Engineer: The target is a DUF4864 domain-containing protein from Marivivens, possibly just one domain of it: MKTPIALILSLAALPVAAQDTSAIADIIDEQMQAFEARDIDRAFSFASPSLQRMFGSAEIFGHMVENGYSTVWNNTSVSYLALRQERGQWVQRVMVQDAEGAIVLFDYYMIENGDSWQIDAVTPIDVPAGMA

The starting nanobody, numbered sequentially along the chain, is: QVQLQESGGGLVQAGGSLRLSCAASAADFSSYYMGWYRQAPGKERAAAAAAGPGGSTPAADSVKGRFTISRDNAKNTVYLQMNSLKPEDTAVYYCAAIPLAYLGYIYWGQGTQVTVSS

Structure prediction before any mutation:
Amino acid sequence: MKTPIALILSLAALPVAAQDTSAIADIIDEQMQAFEARDIDRAFSFASPSLQRMFGSAEIFGHMVENGYSTVWNNTSVSYLALRQERGQWVQRVMVQDAEGAIVLFDYYMIENGDSWQIDAVTPIDVPAGMA
Amino acid sequence: QVQLQESGGGLVQAGGSLRLSCAASAADFSSYYMGWYRQAPGKERAAAAAAGPGGSTPAADSVKGRFTISRDNAKNTVYLQMNSLKPEDTAVYYCAAIPLAYLGYIYWGQGTQVTVSS
């Protein structure tokens, strides 16, 4: 019985899109780690210029995340689901679990800036009707 | 889906006070993160103070202790109380609403001019 993982042979033939998936997930993962560490300046640095202008400072951005996106603020587990294009923009679906065990799905809208990715918008998918 | 109307701007002496109001037409006002932004001549628009549906109300360092944002969910209104005004506070003040259901989109009011004379 040799290395029977024929499934991995297709890995060498994967398109460049799989590498873009990893790069997008890496940016989101770094921001989640920044929230966990309470490094709000670093978390804010992953936001697009447009999103940064919207909040004007890391302090106001962090306040909005803490009050409106608490599962992200208190994240303990992050899973990367479907990646799709919507109107020419890459959208990464993310499942986030917090320390209380709450689970929320989000769509992260990504833009490319030079050699990197930035977070341009975020929308919760399973928001209770009273919050939508 | 929300319309914002500011009021209360005007001319005021340095050291004086002014209260801005922003009436929001929204089906669910509690679903918005509210803020006051200002744009001084020759500068970019910057956040001055914000109020989520919860209790805390962060403010920019330049206005902390002088400006107080408050939010009345029953009246769909957000206020900015400005005390100890300085000439550097001269700006157009904008009410803003960010939907909690979509972070990346912002509704702006038309703005109200505040002019602080020395």

Analyst: Every structure and outcome here is a model's prediction of the interface, and none is a laboratory measurement.

Engineer: What does p.Gly104Ile do in the binder's CDR3?

Analyst: Gly104 only grazes the target's Leu51, Met54, Asp120 and Ala121. The variant underperforms the starting design in silico, and the model cannot place it reliably. Glycine has no side chain, so a branched one may crowd this spot or restrict the loop's shape.

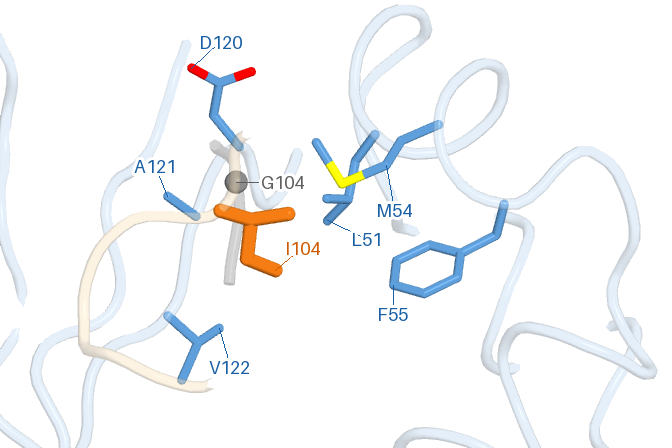
The p.Gly104Ile variant is laid onto the earlier pose near target Leu51, Met54, Asp120 and Ala121, with the old residue gray, the new one orange and the target blue. These views use one predicted model apiece and draw its polar contacts as dashes; the text follows the consensus of the predictions, so the two can differ.

Engineer: And p.Leu103Tyr, next door?

Analyst: Leu103 nestles among the target's Phe55, Met64, Tyr69 and Val122, and its backbone hydrogen-bonds to Tyr69 and Val122. The variant comes out about level with the baseline, the best design so far, and is not kept. Tyrosine retains the packing and the Val122 bond and also reaches target Leu51 and Phe61, while the Tyr69 bond passes to binder Tyr102. This hydrophobic pocket seems to accept a ring without rewarding it.

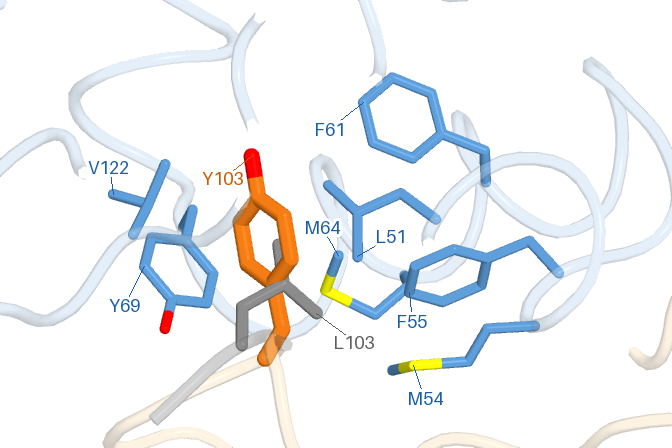
Binder p.Leu103Tyr is shown among target Leu51, Phe55, Phe61, Met64, Tyr69 and Val122.

Engineer: How about p.Leu103Ala?

Analyst: This shrinks the same pocket-filling leucine to a methyl group. In silico it underperforms, with no dependable binding pose. Alanine can still offer backbone hydrogen bonds, so the missing hydrophobic bulk is the likely cause.

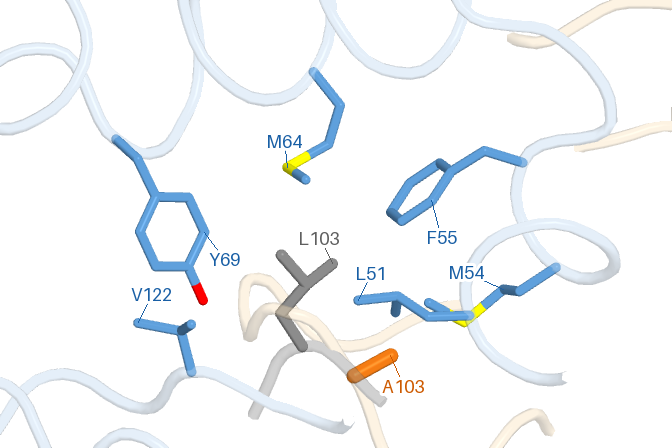
Binder p.Leu103Ala is shown with target Phe55, Met64, Tyr69 and Val122.

Engineer: What happens with p.Tyr33Thr in CDR1?

Analyst: Tyr33 lies against the target's helical His63 and Met64, hydrogen-bonding to His63 and the backbone of Ile60. The baseline outperforms this variant in silico, and the variant's placement is uncertain. Threonine keeps a hydroxyl, but probably lacks the reach for those bonds and the surface to cover the helix.

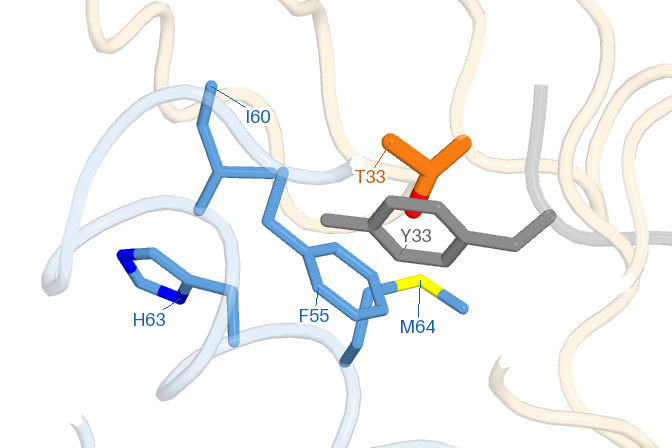
Binder p.Tyr33Thr is shown with target Phe55, Ile60, His63 and Met64.

Engineer: What about p.Ile98Leu in CDR3?

Analyst: Ile98 rests on the target's Met54 and Phe55. Leucine underperforms there in silico, and the model settles on no clear pose. The two residues are equal in size and similarly hydrophobic, which suggests that isoleucine's branch close to the backbone matters.

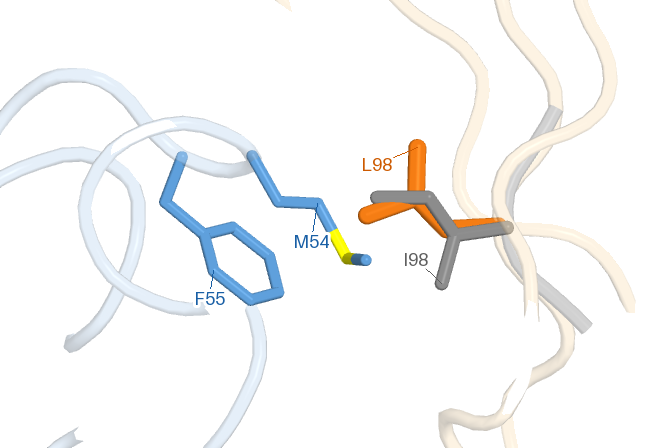
The p.Ile98Leu variant is laid onto the earlier pose beside target Met54 and Phe55.

Engineer: How does p.Tyr102Ser fare?

Analyst: Tyr102, in CDR3, leans on the target's strand residues Tyr109 and Ala121. The mutation underperforms in silico and leaves the docking unresolved. Serine presumably cannot cover that surface as a broad aromatic ring does.

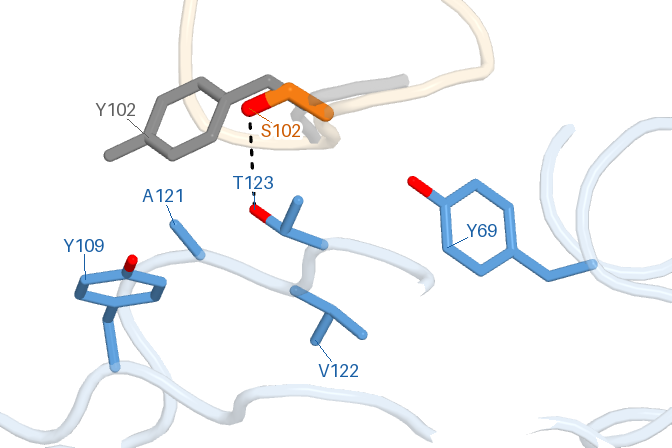
Binder p.Tyr102Ser is shown with target Tyr69, Tyr109, Ala121, Val122 and Thr123.

Engineer: And p.Gly104Glu?

Analyst: This is again the glycine skimming target Leu51, Met54, Asp120 and Ala121. The variant underperforms in silico, without a trustworthy pose. Target Asp120 might repel glutamate, but uncharged isoleucine also fares poorly, so limited room or a need for glycine's flexibility explains both more simply.

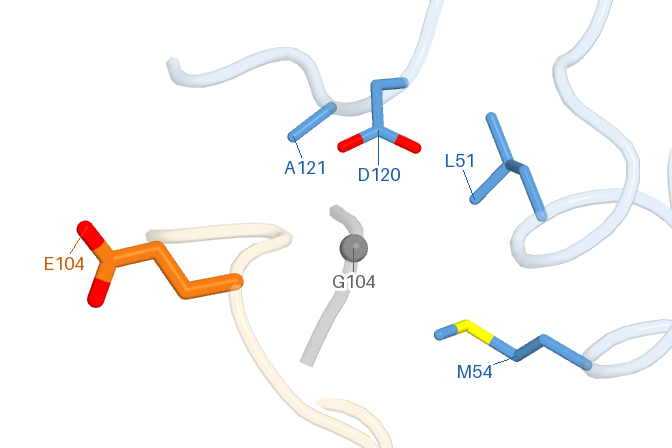
The p.Gly104Glu variant is laid onto the earlier pose near target Leu51, Met54, Asp120 and Ala121.

Engineer: What does p.Ser56Gln do in CDR2?

Analyst: Ser56 hydrogen-bonds to the target's His63 through both backbone and side chain. Glutamine underperforms in silico, and the model is unsure where the binder sits. It can form hydrogen bonds too, but may be too long to reproduce serine's close-range geometry.

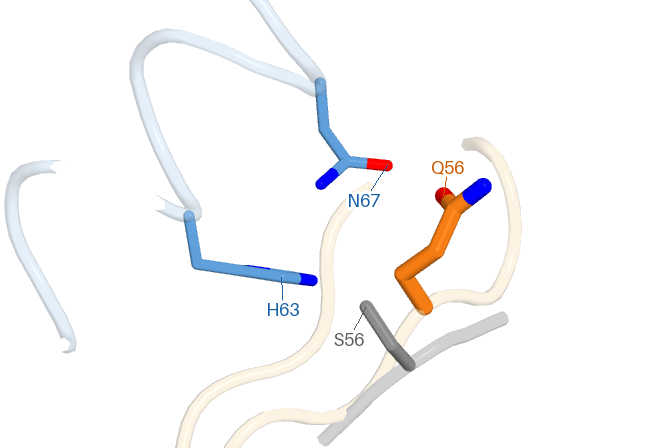
Binder p.Ser56Gln is shown with target His63 and Asn67.

Engineer: What about p.Tyr105Ala in CDR3?

Analyst: Tyr105 makes only glancing contact with the target's Met54. The variant outperforms the baseline by a wide margin in silico and becomes the new baseline. Alanine touches Met54 just as lightly, so the contacts do not explain the gain. Perhaps losing a bulky, little-used ring lets the loop settle more easily.

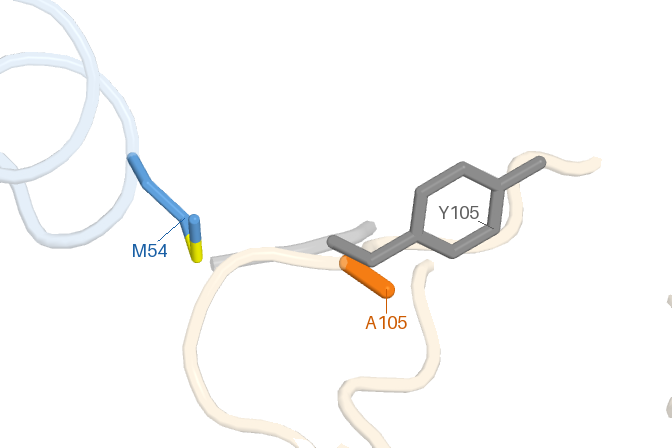
Binder p.Tyr105Ala is shown beside target Met54.

Engineer: With that carried forward, how does p.Leu100Ile do?

Analyst: Leu100, also in CDR3, hydrogen-bonds through its backbone to Tyr69 in a target loop. In silico the variant underperforms badly, and no reliable pose emerges. A backbone bond alone does not explain this, though leucine's shape may help position the loop to make it.

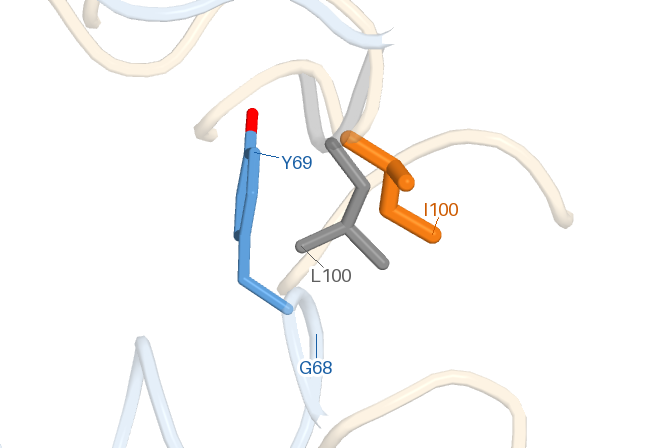
Binder p.Leu100Ile is shown with target Gly68 and Tyr69.

Engineer: And p.Ser56Tyr?

Analyst: This replaces the serine bonded to target His63 with an aromatic residue. It underperforms heavily in silico, with the binder's position left in doubt. As with glutamine, the likely trouble is a long side chain where a short one fits against the helix.

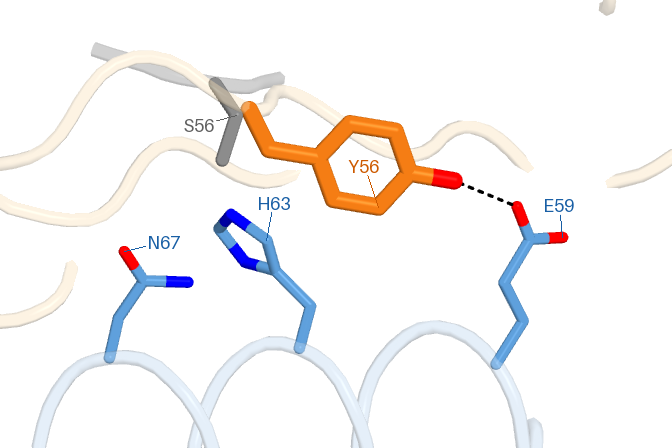
Binder p.Ser56Tyr is shown with target Glu59, His63 and Asn67.

Engineer: What comes of p.Leu100Gln?

Analyst: The baseline's leucine there makes the backbone bond to target Tyr69. The baseline far outperforms this variant in silico, and the model finds no convincing arrangement for it. Neither polar glutamine nor hydrophobic isoleucine substitutes, so leucine's particular shape probably counts alongside its hydrophobicity.

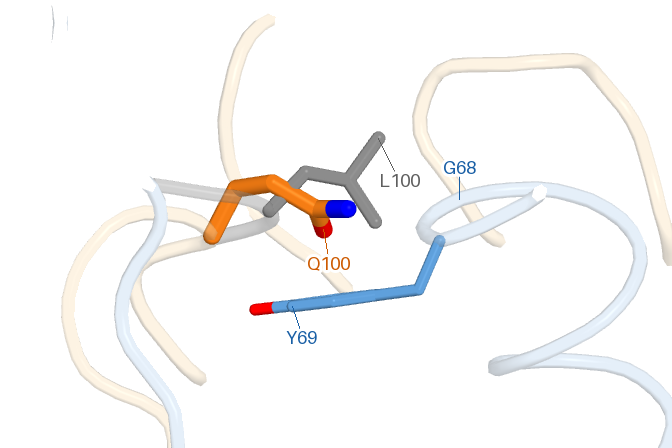
Binder p.Leu100Gln is shown with target Gly68 and Tyr69.

Engineer: How about p.Pro58Ala in CDR2?

Analyst: Pro58 sits against the target's Ile60 and His63. Alanine strongly outperforms it in silico, so the baseline now carries p.Pro58Ala/p.Tyr105Ala. Ala58 keeps only the His63 contact, but binder Ser56 gains a hydrogen bond to target Asn67, the backbone of binder Thr57 bonds to His63, and binder Leu100 meets target Gly68. Binder Tyr37 stops packing against target Met54, and binder Ala101 loses its backbone bond to target Thr123. Removing proline's rigid ring plausibly lets CDR2 follow the helix more closely, outweighing those losses.

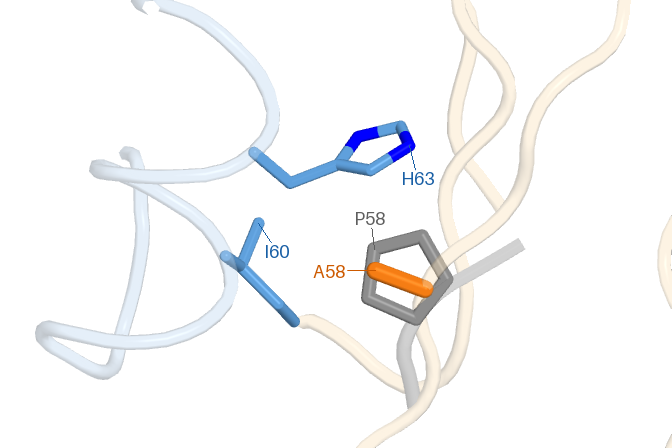
Binder p.Pro58Ala is shown with target Ile60 and His63.

Engineer: What does p.Ile98Met do on that background?

Analyst: Ile98 still covers target Met54 and Phe55. The variant underperforms in silico. Methionine touches both residues, while binder Tyr102 gains contact with target Thr123 and the Leu103 backbone bonds to target Tyr69, so the contacts do not account for the drop. Like leucine, methionine lacks isoleucine's early branch, which may steady this part of CDR3.

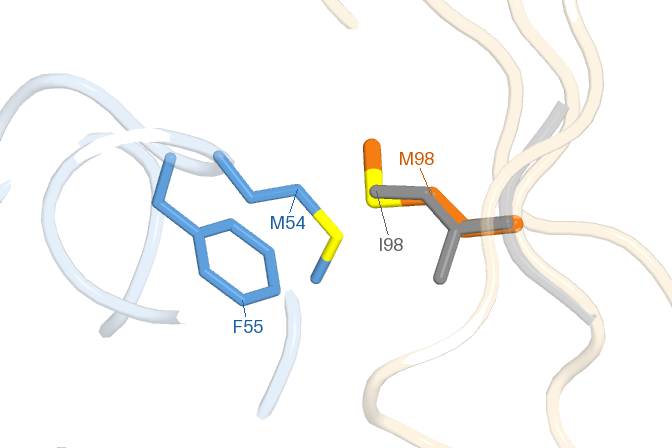
Binder p.Ile98Met is shown with target Met54 and Phe55.

Engineer: And p.Ala101Thr?

Analyst: Ala101, in CDR3, just brushes the target's strand residues Thr123 and Pro124. The prediction is essentially unchanged, and the baseline stays. Threonine brushes the same residues. Elsewhere, binder Leu100 gains contact with target Met64 and binder Ser56 loses its bond to target Asn67. Position 101 seems peripheral enough to tolerate either small residue.

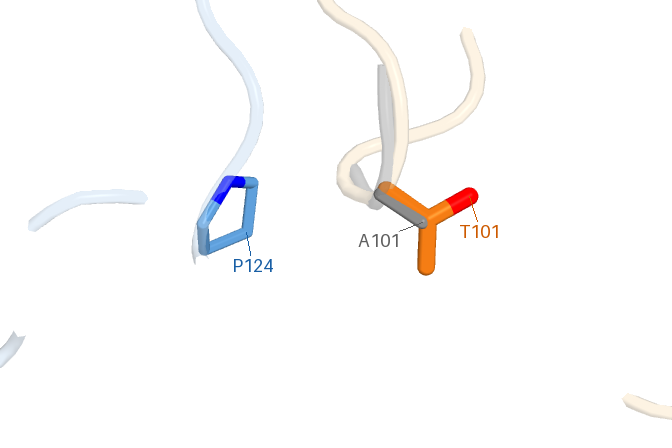
Binder p.Ala101Thr is shown beside target Pro124.

Engineer: What about p.Tyr33Asn?

Analyst: Tyr33 now lies against target Phe55 as well as His63 and Met64, and still bonds to His63 and the Ile60 backbone. Asparagine underperforms by a large margin in silico, and its complex cannot be modelled with confidence. Together with threonine, this suggests that a short polar group cannot replace a ring that both packs and holds a hydroxyl far out.

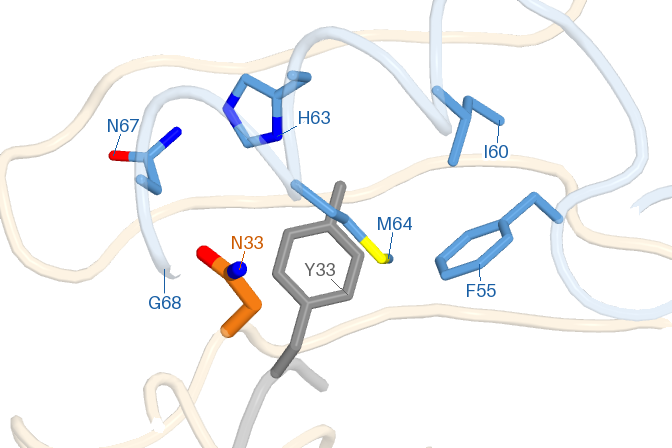
Binder p.Tyr33Asn is shown with target Phe55, Ile60, His63, Met64, Asn67 and Gly68.

Engineer: How does p.Gly104His turn out?

Analyst: Gly104 remains lightly in touch with target Leu51, Met54, Asp120 and Ala121. In silico, histidine underperforms severely. It grazes target Pro124 instead. Binder Leu103 loses target Phe55, binder Tyr102 loses target Ala121, and the binder's Thr57 bond to His63 disappears, although binder Ala58 reaches target Ile60. The added side chain appears to displace CDR3, consistent with the isoleucine and glutamate results.

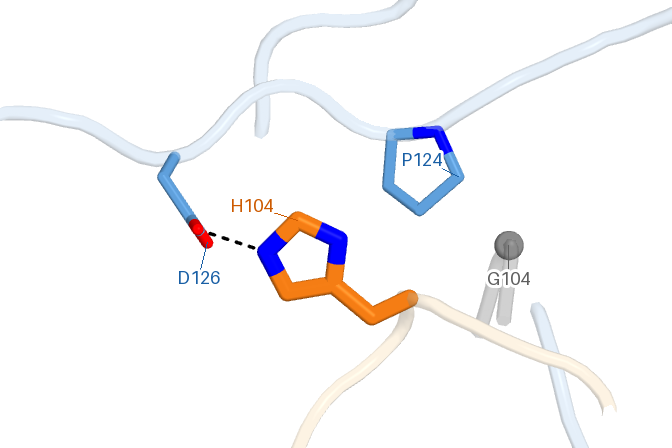
For p.Gly104His, the earlier binder is laid onto the new pose near target Pro124 and Asp126.

Engineer: And p.Ser56Gln, now with alanine at 58 and 105?

Analyst: In this baseline, Ser56 bonds to target Asn67 as well as His63. The variant greatly underperforms in silico. Glutamine rests against Asn67 and bonds to it but gives up the His63 bonds, and a regained backbone bond from binder Ala101 to target Thr123 does not compensate. A longer side chain seems to overshoot His63.

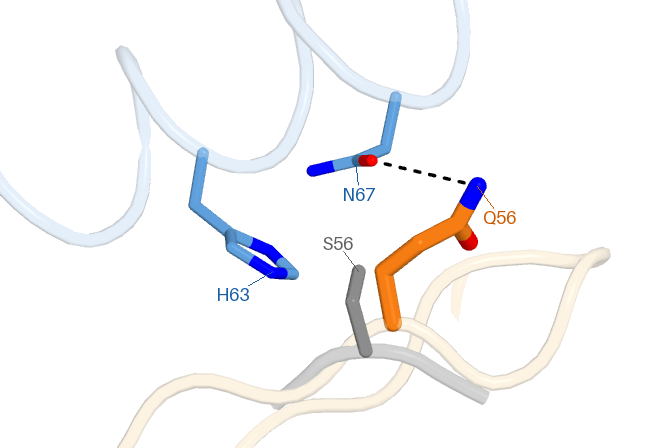
Binder p.Ser56Gln is shown with target His63 and Asn67.

Engineer: Which design is best overall?

Analyst: It is p.Pro58Ala/p.Tyr105Ala, which far outperforms the start in silico and has a confidently predicted interface. Its sequence is: QVQLQESGGGLVQAGGSLRLSCAASAADFSSYYMGWYRQAPGKERAAAAAAGPGGSTAAADSVKGRFTISRDNAKNTVYLQMNSLKPEDTAVYYCAAIPLAYLGAIYWGQGTQVTVSS

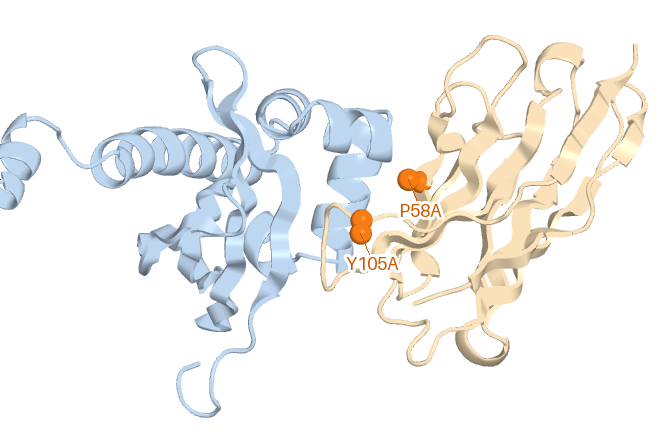
The final complex shows the target in pale blue and the binder in pale orange, with the side chains at 58 and 105 as orange spheres.

Engineer: What does this target want from a binder?

Analyst: The predictions favor hydrophobic CDR3 side chains of the proper shape. Position 103 needs bulk, leucine or tyrosine, for the pocket formed by target Phe55, Met64, Tyr69 and Val122, with its backbone bonded to Val122. Isoleucine is preferred at 98 over target Met54 and Phe55, leucine at 100 beside target Gly68 and Tyr69, and tyrosine at 102 against target Ala121.

Around the target's His63, they favor tyrosine at binder position 33 for packing and hydrogen bonds, a short serine at 56, and alanine over proline at 58. Binder Tyr37 and Ile106 also contact target Met54, and binder Lys64 forms a salt bridge with target Glu59 despite the like charge of binder Asp61 nearby, but those positions are untested.

The models also prefer glycine at binder position 104 and alanine over tyrosine at 105, while 101 accepts alanine or threonine. They argue against shrinking 33, 102 or 103, enlarging 56 or 104, and assuming that similar hydrophobic residues are interchangeable at 98 or 100.